User: An isoleucine on a loop, with several arginines nearby, marks the site on this target, an NlpC/P60 domain-containing protein from Chromatiaceae. I have a 94-residue minibinder for it.

Target sequence: MLMLVSGCSGVGSREDGGDAGRRADLVLAGLSLIGSPYVYGGESPREGFDCSGLTFYAHHRVGVSIPRTAKAQKKASRPIPIDRLRSGDMVFFKTAPGVYHVGLMVDRERFVHASSSRSRVRLARLNTPYWRAHYLGAGTYLN

Starting binder: DDDDRREDDDEDDARHRAAEPGDEDDEDFIILLRKFFEKAKNQKSPRKAISLVLKAFKELLKYLARNPGKSPFVARVFFFWVKELLRRRRAQQQ

Here is the predicted structure of the unmutated complex.
């Protein structure tokens, strides 16, 4: 029985010091936008954000290009099982037929999202009846 | 078709009030930090900009002292804003 030991052996310059720093910067970019207005189709601090516009902007701040819509963001992400969810992972919801929503985990319990019902970027807790009932999956564009 | 615009609607977050009392405190504090740093970005005097950052740091210490055991991510947001302020001031020195 052989353990596959390495993958990360030696060429560190290609990876920029790793996704850990980028993951922290992604989370902080999202948190820094709390209080920004919800604007359907918005993807910048000046105009405001919709849910996928917030995650789109935050990823671009850290040099990662992701799709613009929540449905496409989930489809192209690397899936994360809920029991391995961590800060920096995206959480996806289906809130009605054909209606998708996305947030960005900021710790083990909370995510930041642009909330249309609350008209702003805010925190929410994943383990609540509403968000658990609409949970569709998690994913990431980082390692 | 119904793709981009319908995909981003979170119609019912308000009815289920997902926020806990401490979450609103964290949100309000992060907004306060942003106000300090926006003022500091507009100061031409480095001394006045530093004074605003020190005031924001004092507010951070008060917040953490009043909320023991809470996640320190608000401290990380503070240091994010310090990094952004330094980046802006270096760009202004061109």
């Amino acid at each position: 029985m052989l353990m596959l030991v390495s993958g990360c052996s030696g060429v560190g310059s290609r990876e920029d010091g790793g996704d850990a720093g980028r993951r922290a910067d992604l989370v902080l970019a999202g948190l820094s936008l709390i209080g920004s207005p919800y604007v359907y189709g918005g993807e910048s601090p000046r105009e405001g954000f919709d849910c996928s516009g917030l995650t789109f902007y935050a990823h671009h701040r850290v040099g990662v290009s992701i799709p613009r819509t929540a449905k496409a963001q989930k489809k192209a992400s690397r899936p994360i099982p809920i029991d391995r969810l961590r800060s920096g992972d995206m959480v996806f919801f289906k809130t009605a037929p054909g209606v998708y929503h996305v947030g960005l985990m900021v710790d083990r319990e909370r995510f930041v999202h642009a909330s249309s019902s609350r008209s702003r970027v805010r925190l929410a807790r994943l383990n609540t009846p509403y968000w658990r009932a609409h949970y569709l999956g998690a994913g990431t564009y980082l390692n | 078709d119904d793709d981009d615009r319908r995909e981003d609607d979170d119609e019912d977050d308000a009815r289920h009030r997902a926020a806990e009392p401490g979450d609103e405190d964290d949100e309000d504090f992060i907004i306060l930090l942003r106000k300090f740093f926006e003022k500091a970005k507009n100061q031409k005097s480095p001394r006045k900009a530093i004074s605003l950052v020190l005031k924001a740091f004092k507010e951070l210490l008060k917040y953490l002292a009043r909320n023991p055991g809470k996640s320190p991510f608000v401290a990380r947001v503070f240091f994010f804003w310090v990094k952004e302020l330094l980046r802006r001031r270096r760009a202004q020195q061109q």

How does the binder sit?

Reply: All structures and binding effects here are computed predictions, not measurements. Binder helix 2 lies against that isoleucine, target I34, and faces target R110, R120, R122 and R125. Helix 4 covers the target helix bearing L28, L31 and S32, while the N-terminal loop and helix 1 reach toward target Y40, Y100 and S116. This design is the first baseline for comparing binder substitutions.

User: How would you describe the impact of E7G with R17K?

Reply: Negligible, most likely. In the N-terminal loop, E7 rests against target Y100 and hydrogen-bonds to it backbone to backbone, while R17 in helix 1 grazes target R118. Neither replacement keeps a steady contact, so these interactions seem dispensable. The baseline stays.

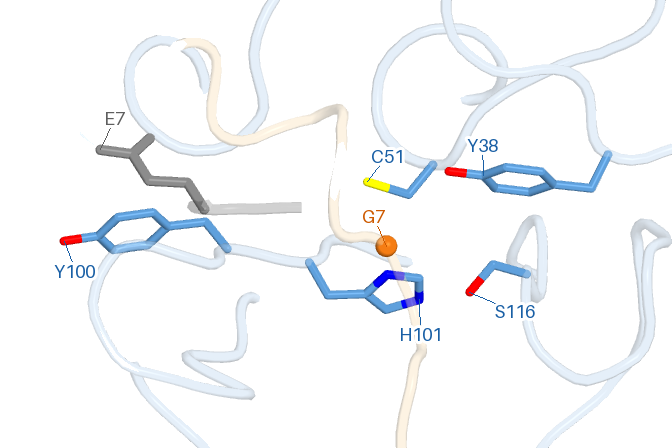
E7G near target Y38, Y100 and H101, with the old side chain gray, the new one orange and target residues blue. Dashes in these pictures mark polar contacts in a single prediction; the text goes by what most predictions agree on, which may be fewer bonds.

User: Should D23N with D26F be avoided?

Reply: Yes, predicted binding drops. In helix 2, D23 forms salt bridges with target R110 and R125, and D26 with R110. N23 hydrogen-bonds to R110, F26 leans on target L31 and L123, and the pose shifts. Neutral contacts apparently cannot replace charge pairing here.

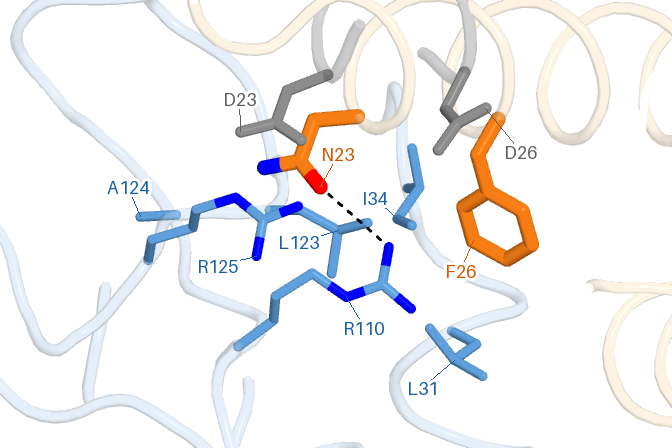
D23N and D26F among target L31, R110, L123 and R125.

User: Is E7Y with D10E affinity-enhancing, affinity-reducing or neutral?

Reply: Neutral, as modelled. The pose shifts, and Y7 lies against target Y40 instead of Y100. In helix 1, D10 touches target H101 and hydrogen-bonds to S115 and S116, whereas the longer E10 only brushes S116. The baseline is unchanged.

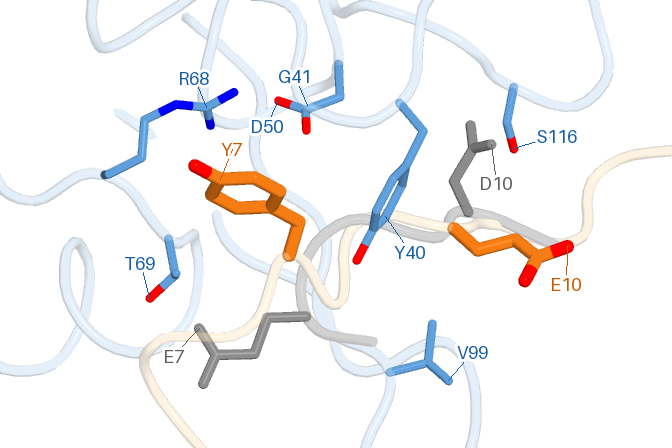
E7Y and D10E near target Y40, V99 and S116.

User: Would R76A with K83R make a stronger or a weaker candidate?

Reply: Stronger, the prediction suggests. In helix 4, R76 hardly reaches target L28, but the small, nonpolar A76 settles against it. R83 preserves the salt bridge K83 makes with target D25. Alanine may suit a leucine neighbor better, though either substitution could be responsible. Both enter the baseline.

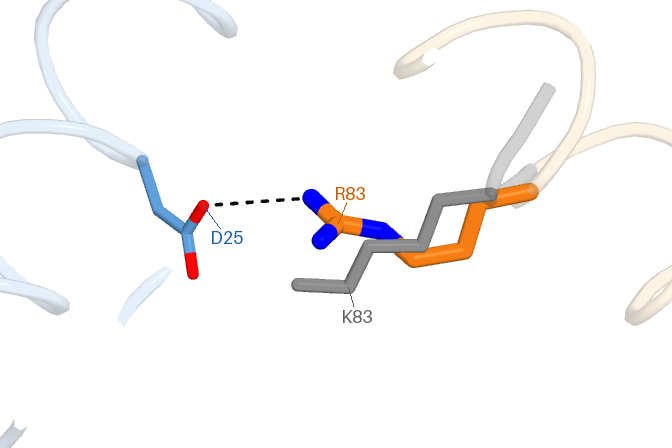
K83R beside target D25.

User: What impact do D4S and D12V have?

Reply: Probably almost none. Loop residue D4 hydrogen-bonds to target S52 but sits near the like-charged D50. S4 gives up both bond and repulsion, which may cancel. In helix 1, V12 loosens the contact D12 has with target Y130. Neither is kept.

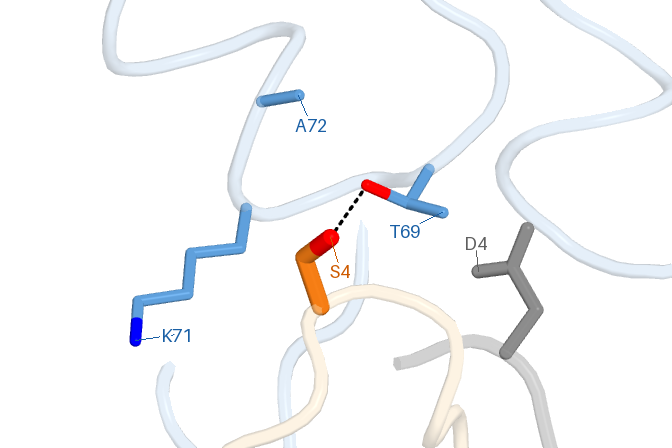
D4S near target T69, K71 and A72, with the old binder overlaid on the new pose.

User: Should I steer clear of D4N with D10P?

Reply: Not necessarily; the pair is predicted to be neutral and is not adopted. Uncharged N4 leaves target D50 and S52 for V99 and a hydrogen bond to the Y100 backbone. P10 loses the hydrogen bonds D10 makes to target S115 and S117, so those again look optional.

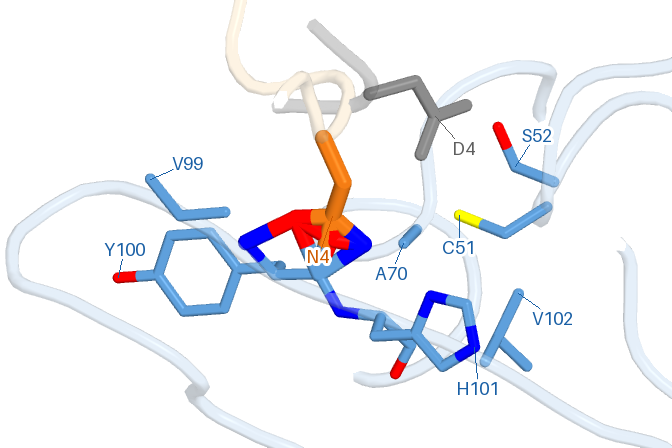
D4N near target S52, V99 and Y100.

User: How would you classify R6D with E7G?

Reply: Neutral in predicted affinity. R6 rests on target V99, whereas D6 hydrogen-bonds to target S52 and the A70 backbone, close to the acidic D50. G7 gains a backbone bond to target Y100. The loop seems to swap partners freely, and the baseline stands.

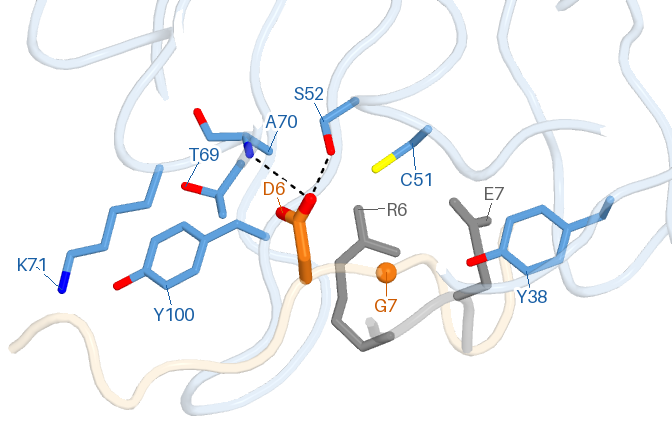
R6D and E7G near target S52, A70 and Y100, with the old binder overlaid.

User: Is the D13K, E27D variant stronger or weaker?

Reply: Weaker, by prediction. E27 in helix 2 lies against target I34, R122 and L123, hydrogen-bonds to the L123 backbone, and pairs with R120 and R122. D27, a carbon shorter, keeps everything but the salt bridges, suggesting that reach matters. However, K13 also loses the contact D13 makes from helix 1 with target W131.

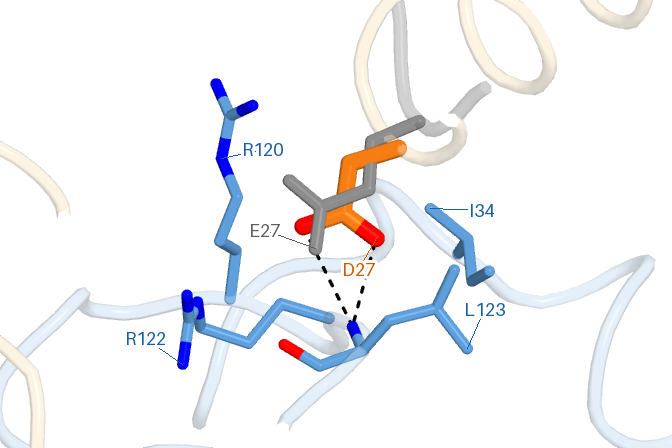
E27D beside target I34, R120, R122 and L123.

User: What is the effect of W81F with E84Y?

Reply: Likely negligible. In helix 4, W81 touches target S32 and E84 forms a salt bridge with target R61. The pose shifts and both new rings lie against target L28, perhaps making up for the lost charge pair. The baseline holds.

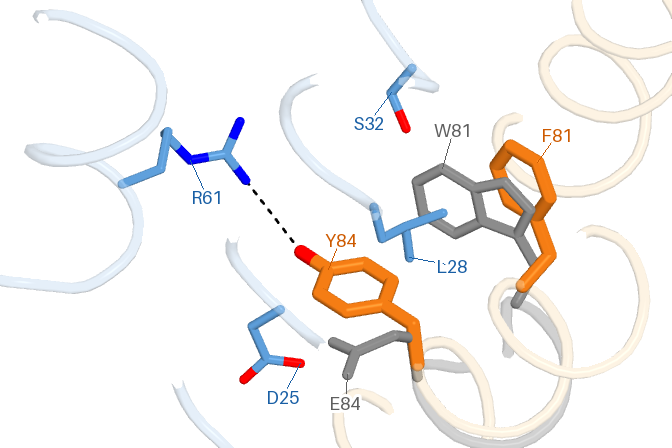
W81F and E84Y near target L28, S32 and R61, with the old binder overlaid.

User: Is R5Q with E27R something to avoid?

Reply: Yes, predicted binding falls sharply, and no reliable pose emerges. In the baseline, loop residue R5 hydrogen-bonds to target Y40, and E27 pairs with target R120 and R122. A positive charge facing those arginines is the likely problem, though without a trustworthy structure that remains an inference.

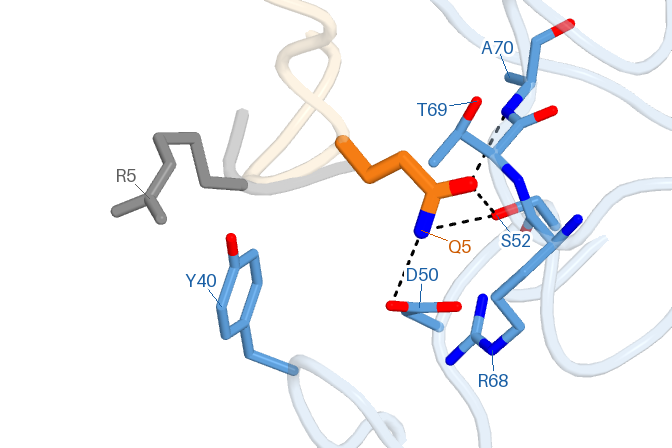
R5Q near target Y40, D50 and T69.

User: Which class does D4G with E27A fall into?

Reply: Affinity-reducing, in the model. A27 loses the salt bridges and backbone hydrogen bond of E27, and scarcely reaches target I34. The pose shifts, and binder E24 picks up target R122 without rescuing it. G4 loses its contacts too, but other changes there are tolerated, which points to position 27.

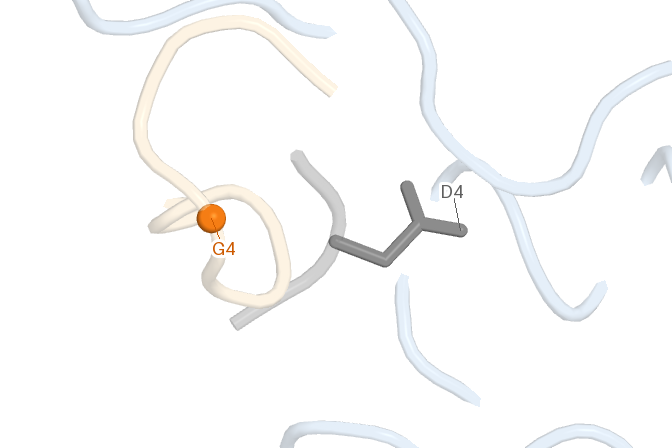
D4G with the old binder overlaid, and no target residue close enough to draw.

User: Would R5Y with D8R be a stronger or weaker candidate?

Reply: Neither; it is predicted to be equivalent, so the baseline remains. Y5 loses the hold R5 has on target Y40, and loop position 8 only skims target T95 with either charge. That R5 can go strengthens the suspicion against E27R.

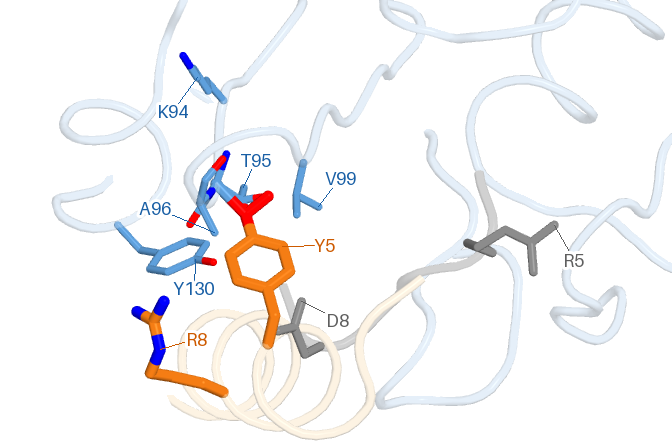
R5Y and D8R near target T95, V99 and Y130, with the old binder overlaid.

User: How do D23I and I31T affect binding?

Reply: Negatively, most likely. I23 lies against target R110 and R125 but cannot pair with their charges. Further along helix 2, I31 covers target I34 and G35, which the smaller, polar T31 hardly reaches. Either loss could matter, and a new salt bridge from binder E20 to R125 does not compensate.

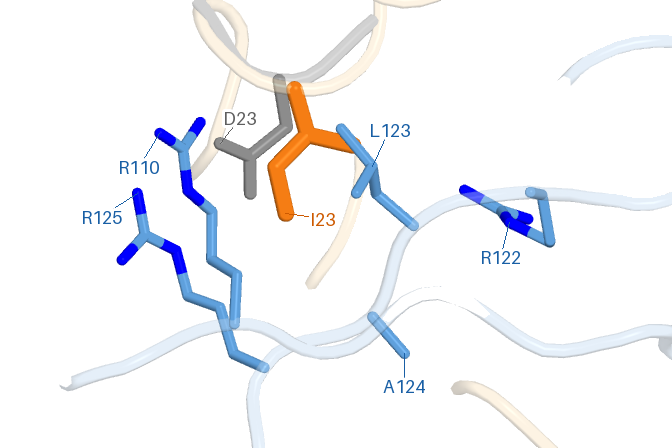
D23I beside target R110, L123 and R125.

User: Should E20D with F80Y be avoided?

Reply: No, it boosts predicted binding and becomes the baseline. In the loop before helix 2, E20 merely touches target R125, whereas D20 forms a salt bridge with it. Y80 in helix 4 keeps the contacts of F80 with target L28, A29 and S32. Binder D9 also gains hydrogen bonds to target S116. The added charge pair is a plausible cause, but is not tested alone.

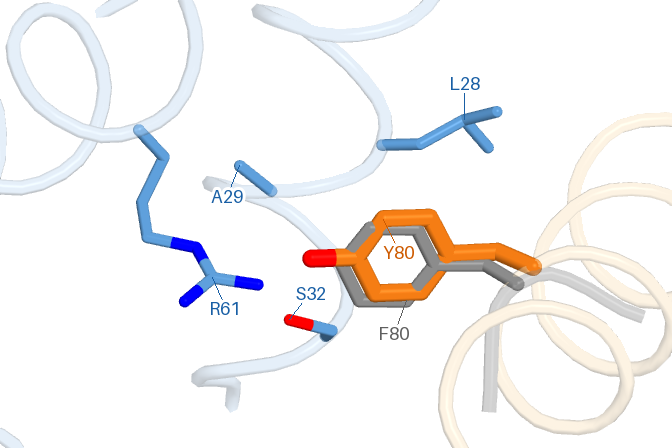
F80Y beside target L28, A29, S32 and R61.

User: Does D2N with R5E enhance affinity, reduce it or neither?

Reply: Neither is expected, and the baseline stays. N2 drops the faint contact of D2 with target K71, and E5 loses the backbone hydrogen bond R5 makes to target Y40. Even charge reversal seems tolerated in this loop.

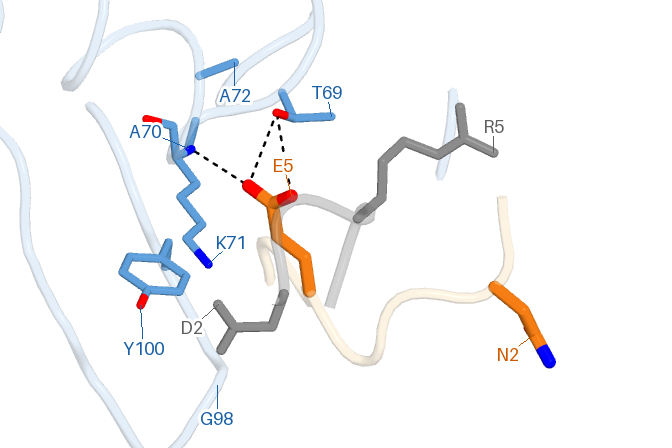
D2N and R5E near target T69, K71 and Y100, with the old binder overlaid.

User: Does D23P with I31Q give a stronger or weaker candidate?

Reply: Much weaker, according to the prediction. P23 has no steady contact, abandoning the salt bridges to target R110 and R125, and proline may also disturb helix 2. Q31 still lies against target I34 and G35, so position 23 is the likelier cause, though burying a polar amide could contribute.

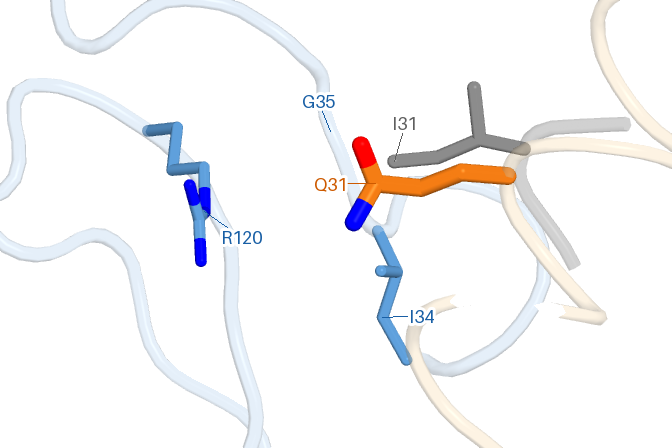
I31Q beside target I34, G35 and R120.

User: What impact would D1Q with W81M have?

Reply: Positive, most likely, and both join the baseline. Q1 brushes target Y40 and T69, where D1 has no steady contact. M81 touches target S32 as W81 does. Binder V77 now reaches S32 too, and binder R34 hydrogen-bonds to target S36, while D9 loses target S116. Flexible methionine may let the helices settle closer, but the contacts do not clearly explain the gain.

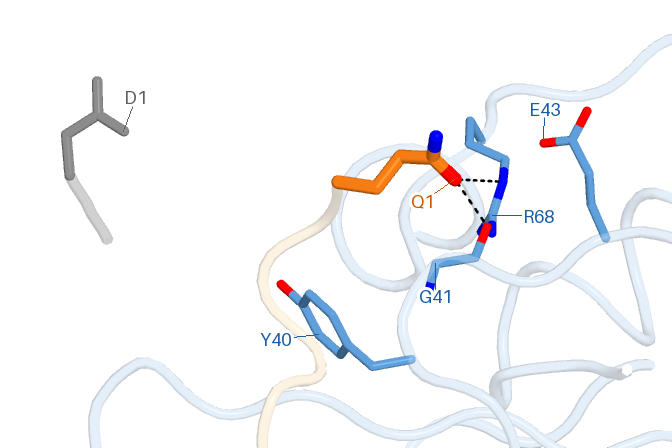
D1Q near target Y40, E43 and R68, with the old binder overlaid.

User: Is there reason to avoid R5E with A19Q?

Reply: Not particularly; the computed effect is neutral, leaving the baseline in place. E5 again loosens the contact with target Y40, and loop position 19 has no steady partner as alanine or glutamine. The pose shifts without evident cost.

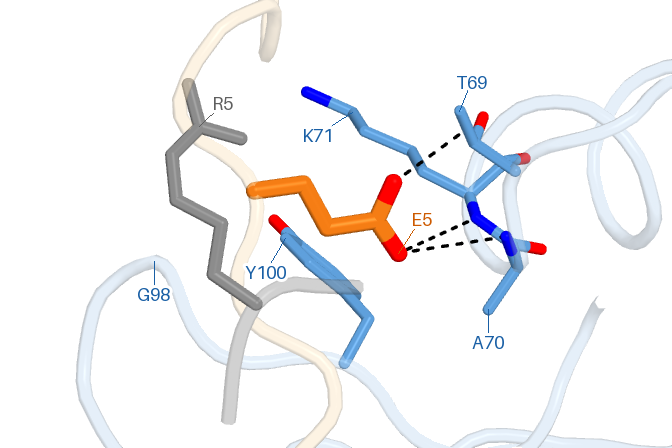
R5E near target T69, K71 and Y100, with the old binder overlaid.

User: How would you classify H16I with V77H?

Reply: Strongly affinity-reducing, as predicted. In helix 1, I16 gains a contact with target Y130 that H16 lacks. In helix 4, H77 touches target L31 and S32 as V77 does, but the pose shifts, binder M81 leaves S32, and binder R34 loses target S36. A bulkier, polar ring may not fit there, although H16I cannot be excluded.

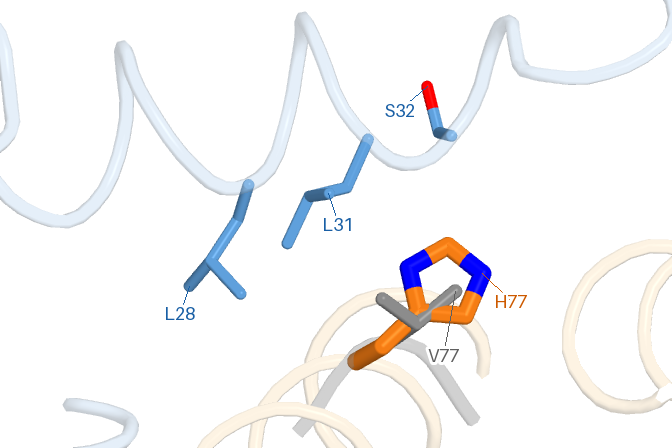
V77H beside target L28, L31 and S32.

User: Which design is best overall?

Reply: The baseline carrying D1Q, E20D, R76A, F80Y, W81M and K83R. It has a confidently modelled interface and is predicted to bind far better than the start.

Final sequence: QDDDRREDDDEDDARHRAADPGDEDDEDFIILLRKFFEKAKNQKSPRKAISLVLKAFKELLKYLARNPGKSPFVAAVFFYMVRELLRRRRAQQQ

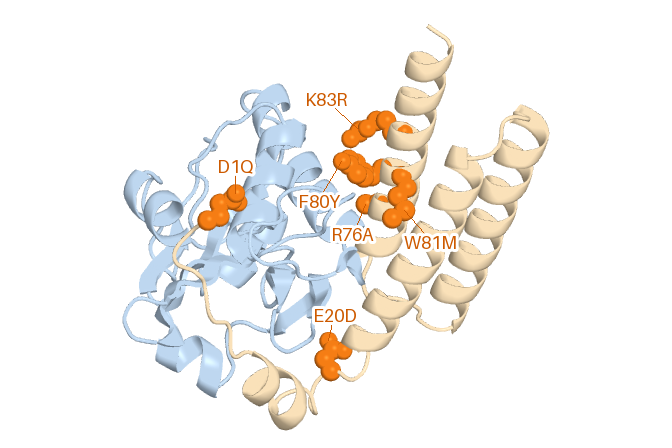
The final complex, with the target pale blue, the binder pale orange and the changed side chains as orange spheres.

User: So what does this target want from a binder?

Reply: The predictions favor acids facing its arginines: binder D20 at target R125, D23 at R110 and R125, D26 at R110, and E27, with the full reach of glutamate, at R122. Beside these, binder I30 and I31 cover target I34, and binder R34 hydrogen-bonds to target S32, I34 and S36.

On helix 4, they favor a largely nonpolar face against target L28, L31 and S32: small A76 and V77, aromatic F73 and Y80, and flexible M81. Binder R83 pairs with target D25, while the pairing of binder E84 with target R61 appears replaceable. The N-terminal loop tolerates many side chains.

Because the substitutions come in pairs, single-position lessons are inferences. Even so, the predictions argue against removing the helix 2 acids, shortening or reversing the charge of E27, placing proline at 23, or putting a bulky polar residue at 77.